A surface that mixes greasy side chains with charged groups and exposed backbone sets a binder two tasks: covering the hydrophobic parts, and replacing the water it strips from the polar ones. Here that surface belonged to an archaeal restriction endonuclease type IV Mrr domain-containing protein, and the binder was a nanobody. All structures and outcomes were a model's predictions, and none was measured at the bench.

Target sequence: MSFVEKTLTDLAKHVFSEKYEFIKGPHKFKGNSGKSWTFDAIVKTKLNTFGLFIRDWKREISITQLRQLHKACIDTNIQGGIMVCNITTDFSREYSTQFGIQLLSRGHLISTLKRRQFQNDF

Starting nanobody: EVQLVESGGGVVQPGGSLRLSCAASGFTSDDNPVYWYRQAAGIERELIASISGDRNKYYADSVKGRFTISRDNSENTMYLQMNSLRAEDTGLYYCVKLPYELDEFDLSYLVWGQGTLVTVSS

The predicted pose of the binder on its target:
């Protein structure tokens, strides 16, 4: 299976569906502020809901997008936020850690799926 | 099982100090980021402080200079030192631990405490 040709959404689905319910969006939620927020996917665990922003862009993820995900989670009472993108930087990783946003790159998703495939072949 | 128990809340006069503790059980020797949130009645939850395992600390503008977040990994305990308390600091204070890195993409490490009440009144 070639993971390089898959969309970020498909990669995220494969990664999270092993243990969790992955619900492909768009999912529109009205926040407490009255603003409407759209999540590209939802991942549900036994105890929590995670809202996903998926930015399949050729450029590095911006701090503005990370801030919007954080605001979306707070305004909608979603327990956790996950940003899925192609390119991260030390700055974007540091910012995401400060605000409790899980930041996943295409490379991280692919390496995870390849590691699982290797383990299953034994 | 992983649990977080907040303590140290109470009633204090304006200008006073409190030290909140967040005791973690069911895991040891981890550098997962720790977050302090507070929630006043009728208001959305506010992220007020965070600390990552690499000495990175964040404070909301509303508490910067007055609050200090710290951790003691040898006792699996996280702290929030609150000085120069004001009436607007009244609320329920929660600690949260999130996965720093999603090794195996295990989201079960998202843990919220039950909260400790802080009341600042004259």
């Amino acid at each position: 299976m070639s993971f390089v040709e898959k969309t970020l959404t498909d990669l995220a689905k494969h990664v999270f569906s092993e243990k969790y319910e992955f619900i492909k969006g768009p999912h529109k939620f009205k926040g407490n502020s009255g603003k409407s927020w759209t999540f590209d996917a939802i991942v549900k665990t036994k105890l929590n809901t995670f809202g996903l922003f998926i930015r399949d862009w050729k450029r590095e993820i911006s701090i503005t997008q990370l801030r919007q995900l954080h605001k979306a989670c707070i305004d909608t009472n979603i327990q956790g936020g996950i940003m899925v993108c192609n390119i991260t930087t030390d700055f974007s990783r540091e910012y995401s850690t400060q605000f409790g946003i899980q930041l996943l790159s295409r490379g991280h998703l692919i390496s995870t799926l390849k590691r699982r495939q290797f383990q299953n072949d034994f | 099982e992983v649990q977080l128990v907040e303590s140290g809340g109470g009633v204090v006069q304006p200008g006073g100090s409190l030290r909140l503790s967040c005791a973690a059980s069911g895991f040891t020797s981890d550098d997962n980021p720790v977050y302090w949130y507070r929630q006043a009645a009728g208001i959305e939850r506010e992220l007020i402080a965070s600390i990552s395992g690499d000495r990175n600390k964040y404070y909301a503008d509303s508490v910067k200079g007055r609050f200090t977040i710290s951790r003691d990994n040898s006792e699996n305990t996280m702290y929030l030192q609150m000085n120069s308390l004001r009436a607007e600091d009244t609320g329920l204070y929660y600690c949260v631990k999130l996965p720093y890195e999603l090794d195996e993409f295990d989201l079960s490490y998202l843990v919220w405490g039950q909260g400790t009440l802080v009341t600042v009144s004259s």

Each step applied swaps to the running best nanobody, with numbering sequential along each chain.

Step 1 was L98Q/E104D/D106P, in CDR3. Leu98 had rested on target Gly100, Glu104 had grazed target Lys19 and Arg116, and Asp106 had hydrogen-bonded to target Tyr20. Computed binding fell sharply. No reliable pose emerged, possibly because this version of the loop needed the Asp106 bond.

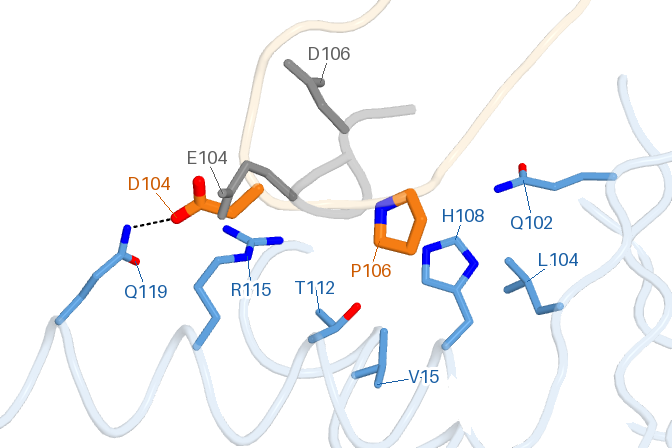
E104D/D106P near target Gln102, His108 and Arg115, with old side chains gray, new ones orange and target residues blue. Only one of the repeated predictions is pictured each time, with dashes for its possible hydrogen bonds; the description keeps to bonds found in a majority of the models.

Step 2, E104D/D106P/S108L, combined two of those swaps with one at Ser108, which had brushed target Tyr20. The variant was predicted to bind more weakly. Its placement was uncertain, leaving the cause open.

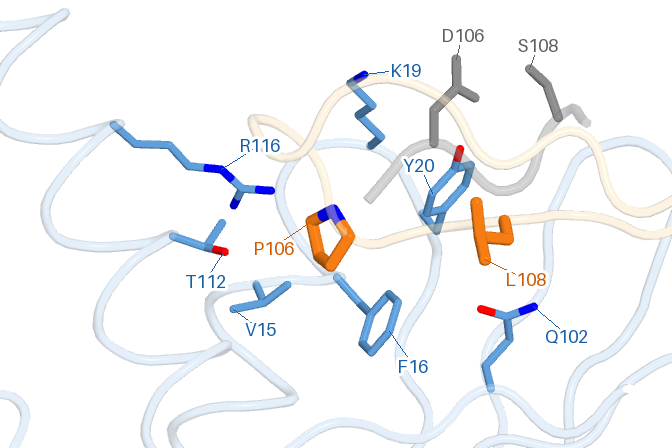
S108L/D106P laid onto the earlier pose, near target Phe16, Lys19 and Tyr20.

In step 3, S50T/L98N/L107I altered Leu98, CDR2's Ser50, which had bonded to the backbone of target Gln98, and Leu107, which had nestled among target Phe16, Tyr20, Thr45 and Phe50. The set was predicted to be highly damaging. The nanobody could not be placed with confidence; branching close to the backbone may have fitted poorly at 50 or 107.

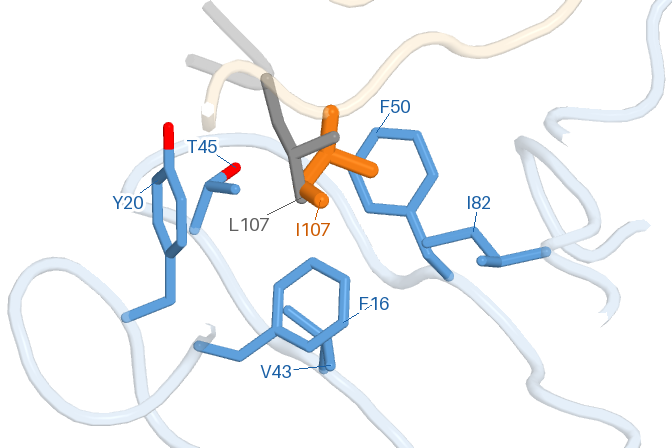
L107I among target Phe16, Tyr20, Thr45 and Phe50.

Step 4, S50D/Y100N/D106G, replaced the hydrogen-bonding Ser50 and Asp106, plus Tyr100, which had skimmed target Thr97 and Gln102. Computed binding dropped steeply, with no dependable pose. Aspartate at 50 may have been a poor neighbour for target backbone carbonyls.

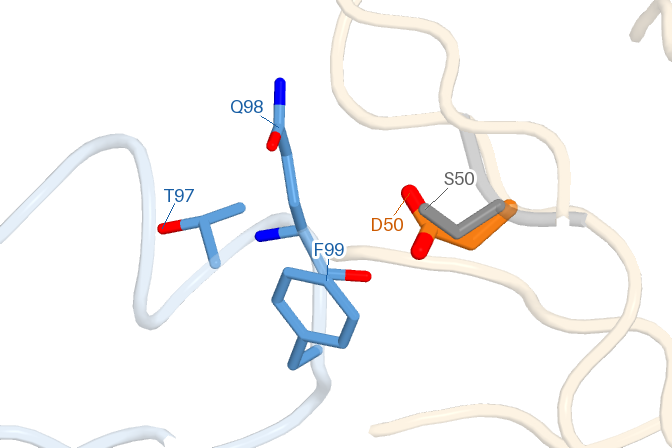
S50D laid onto the earlier pose, beside target Thr97, Gln98 and Phe99.

Step 5 brought N56R/L102P/S108I. Asn56 had bonded to target Glu94, Leu102 had lain against target Gln102 and Leu104, and Ser108 had made little contact. Much weaker binding was predicted, and no trustworthy structure explained why.

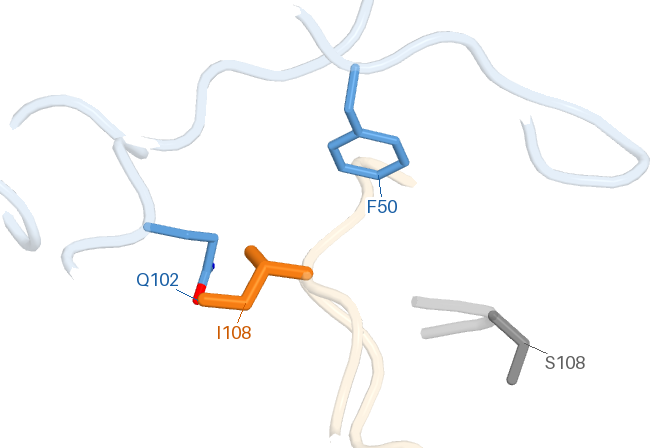
S108I laid onto the earlier pose, near target Phe50 and Gln102.

Step 6, Y35R/S50G/L107F, changed Ser50, Leu107 and CDR1's Tyr35, which had covered target Phe99 and bonded to the target backbone at Thr97 and Gly100. This was predicted to be strongly deleterious. The pose was unresolved, perhaps partly because arginine cannot reproduce tyrosine's ring and hydroxyl.

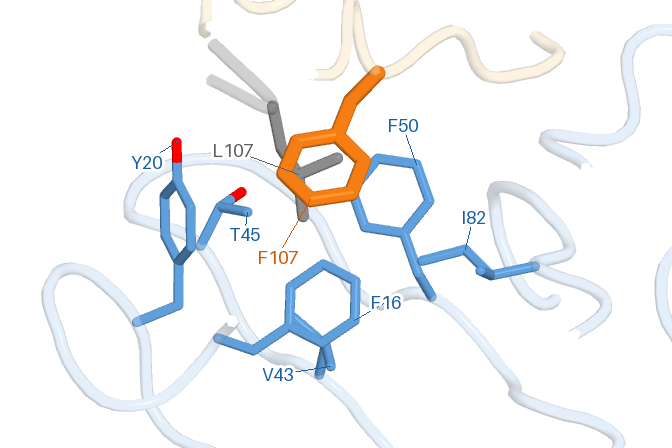
L107F among target Phe16, Tyr20, Phe50 and Ile82.

Step 7, L98Q/Y100T/F105V, revisited Leu98 and Tyr100 and shortened Phe105, which had spanned target Val15, Phe16, Leu104, His108 and Thr112. Computed binding went down. Without a credible pose, no single swap could be blamed.

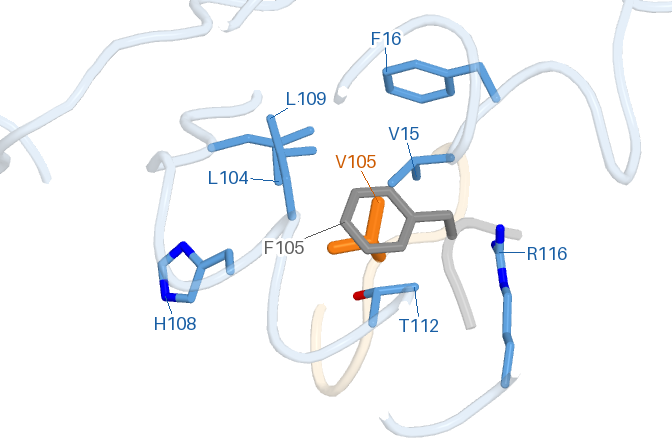
F105V facing target Val15, Phe16, Leu104, His108 and Thr112.

Step 8, E104D/F105V/S108L, replaced the well-packed Phe105 and the lightly engaged Glu104 and Ser108. It was predicted to bind more tightly and became the running best. Leu108 settled among target Phe16, Tyr20, Thr45, Phe50 and Ile82, while Leu107 left target Phe16. Val105 kept most of the old packing partners, Asp104 had no lasting contact, and Asp106 gained salt bridges to target Arg115 and Arg116. Hydrophobic burial and charge pairing plausibly worked together, since step 2, with Pro106 and Phe105, had shared the other two swaps.

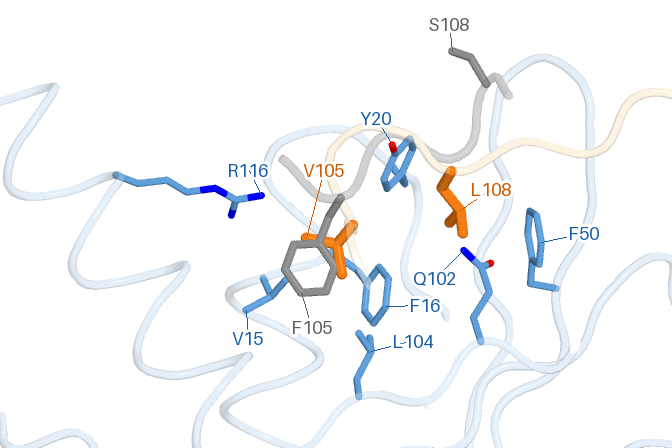
F105V/S108L against target Val15, Phe16, Tyr20 and Phe50.

Step 9 was D30T/L98Q/D103G. Asp30 had lacked a steady partner, Leu98 had touched target Gly100, and Asp103 had leaned on target His108. The trio was predicted to be beneficial and was kept. Gln98 hydrogen-bonded to target Gln102 and the target Gly100 backbone, Gly103's backbone also bonded to target Gln102, and Tyr109 reached target Leu47. Thr30 stayed unengaged. The added bonds may have helped, although L98Q had appeared in two losing sets.

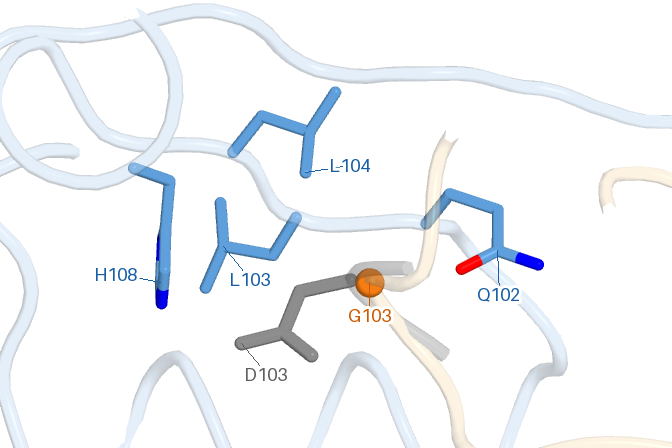
D103G near target Gln102, Leu104 and His108.

Step 10 introduced D106N/L107T/Y109R. Asp106 had paired with target Lys19, Arg115 and Arg116, Leu107 had grazed target Tyr20, and Tyr109 had met target Leu47. Computed binding plunged, and no convincing pose remained. Making the loop more positive near basic target residues may have hurt.

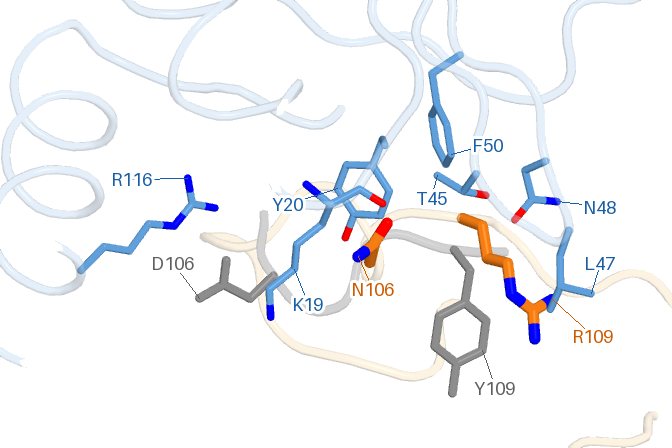
D106N/Y109R laid onto the earlier pose, near target Lys19, Leu47 and Arg116.

In step 11, S50L/Y58M/L108F replaced Ser50 and Tyr58, which together had held target Gln98 and Phe99, and Leu108 in the hydrophobic patch around target Phe50. Far weaker binding was predicted. The pose shifted: Leu50 and Met58 touched target Phe99, Phe108 made only glancing contacts, and Tyr35 lost its bond to target Thr97. Extra bulk probably disturbed this arrangement.

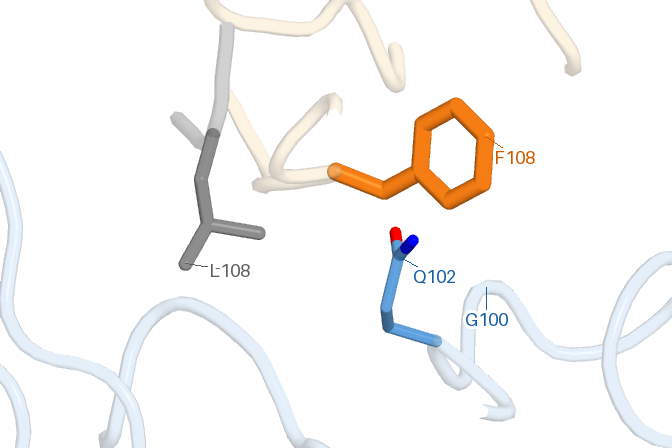
L108F near target Gly100 and Gln102, with the old binder laid onto the new pose.

Step 12 made D106P alone, at the aspartate that had carried those salt bridges. The swap was predicted to be advantageous and was carried forward. The nanobody repositioned, with Pro106's backbone bonding to target Gln102 and Tyr35 to the backbone of target Gly100. Framework Tyr37 engaged target His70 and Ile74 as Leu47 and Glu44 released them. Proline may have stiffened a loop shape that the intervening swaps made accessible, which would fit its poor showing in steps 1 and 2.

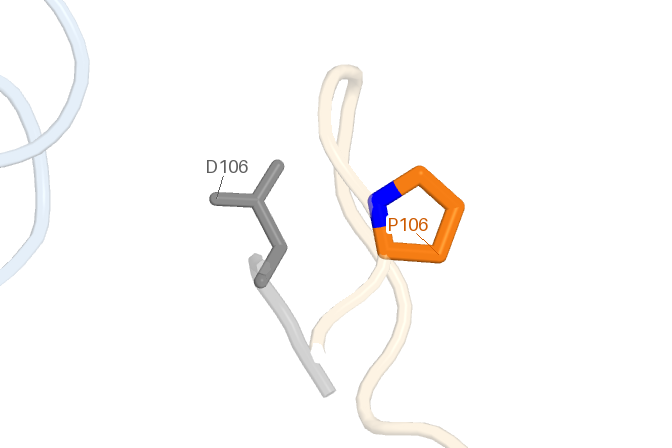
D106P with the old binder laid onto the new pose and no target residue near enough to draw.

Step 13 tried Q98M/L102P/L108F. Gln98 had bonded to target Gly100, Leu102 had brushed target Tyr20, and Leu108 had lain against target Gln102 with a backbone bond. The result was predicted to be neutral, so the running best stood. Met98 still touched target Gly100, Pro102 stayed peripheral, and Phe108 kept leucine's contacts. Position 108, by then outside the hydrophobic patch, apparently had room for a ring.

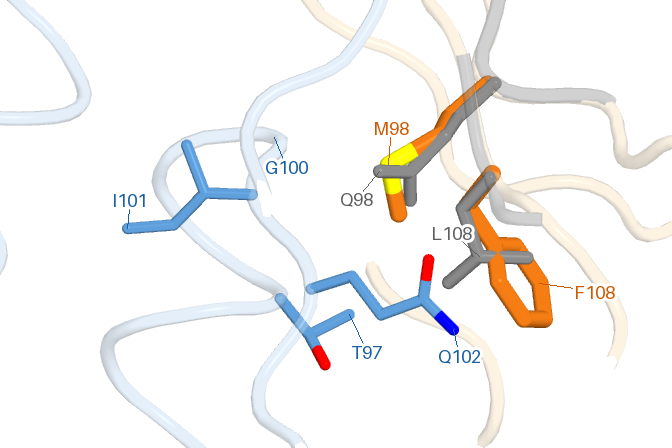
L108F/Q98M beside target Thr97, Gly100 and Gln102.

Step 14, P106G/L108N/L110K, changed residues that had bonded through their backbones, Pro106 and Leu108 to target Gln102 and Leu110 to target Gln79. Computed binding went down markedly. Those bonds survived and Lys110 added others, so hydrogen bonding did not explain the drop. Val105 traded target Leu104 for Phe16 and Ser52 left target Thr97; a floppier, more polar loop may have contributed.

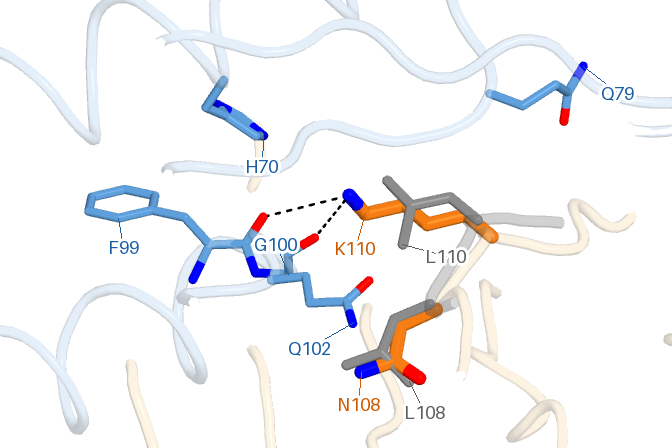
L108N/L110K near target Gln79, Phe99, Gly100 and Gln102.

Step 15 was S52N/G103L/Y109D. Ser52 had touched target Thr97, Gly103 had skimmed target Lys19, and Tyr109 had covered target Asn48, Phe50 and Gln79. The combination was predicted to be severely damaging. No pose was secure, conceivably because a charge had replaced a ring beside target Phe50.

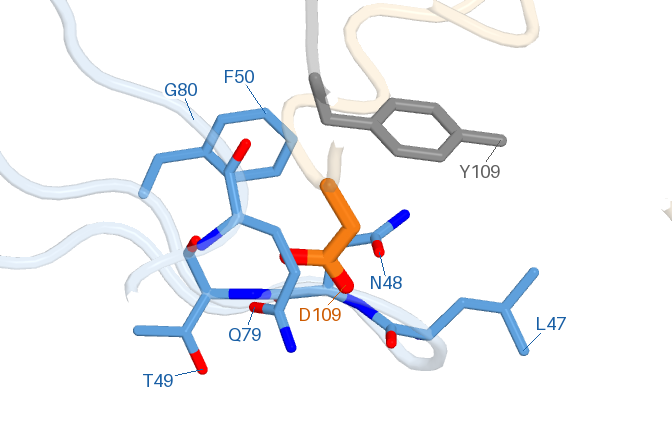
Y109D laid onto the earlier pose, by target Asn48, Phe50 and Gln79.

Step 16, L102W/L107F/L110N, altered the peripheral Leu102, the backbone-paired Leu110, and Leu107, which had sat against target Phe16, Tyr20 and Phe50. The variant was predicted to bind much more weakly. Trp102 found no steady partner, Asn110 bonded to the backbone of target Gln79, and Phe107 only grazed the target. The ring may have been too bulky for leucine's place.

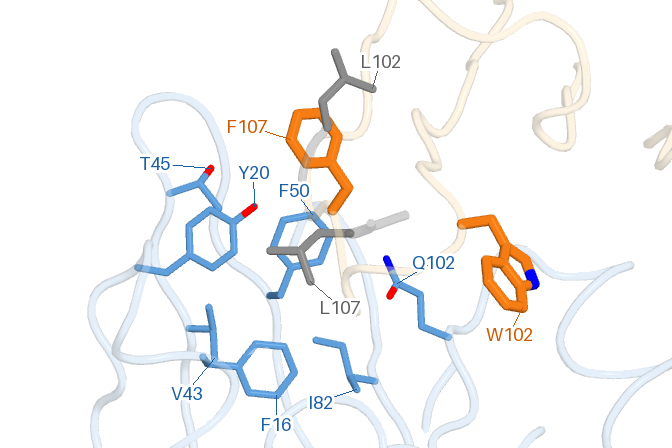
L107F/L102W near target Phe16, Tyr20, Phe50 and Gln102.

The overall best came from step 12. It carried D30T/L98Q/D103G/E104D/F105V/D106P/S108L and was predicted to bind far more tightly than the start, through a confidently modelled interface.

Final nanobody: EVQLVESGGGVVQPGGSLRLSCAASGFTSTDNPVYWYRQAAGIERELIASISGDRNKYYADSVKGRFTISRDNSENTMYLQMNSLRAEDTGLYYCVKQPYELGDVPLLYLVWGQGTLVTVSS

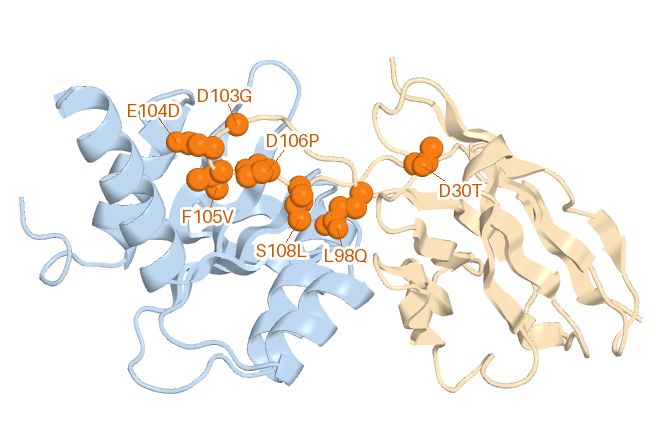
The final complex, with the target pale blue, the binder pale orange and side chains that differ from the start as orange spheres.

Against this target, the predictions favored a CDR3 that combined aliphatic packing with backbone hydrogen bonds. Val105 met target Leu104 and Thr112, and Leu107 covered target Phe16, Tyr20 and Phe50, with Tyr109's ring alongside. The backbones of Pro106 and Leu108 held target Gln102, and that of Leu110 held target Gln79. Glu101 bonded to target Thr45 and Asn48, and Asp104 paired with target Arg116. Outside CDR3, the favored design kept aromatic Tyr35 and Tyr58 and a small, polar Ser50 along target residues 97 to 100, with framework Tyr37, Arg45 and Trp112 around target Ile74.

The predictions disfavored sets that replaced Ser50 or Leu107, put a charge at 109, or made 110 polar, although none of these swaps was tested alone. Binder positions 98, 102 and 108 accepted some variation in the final pose, while proline at 106 was favored only after the surrounding loop had changed.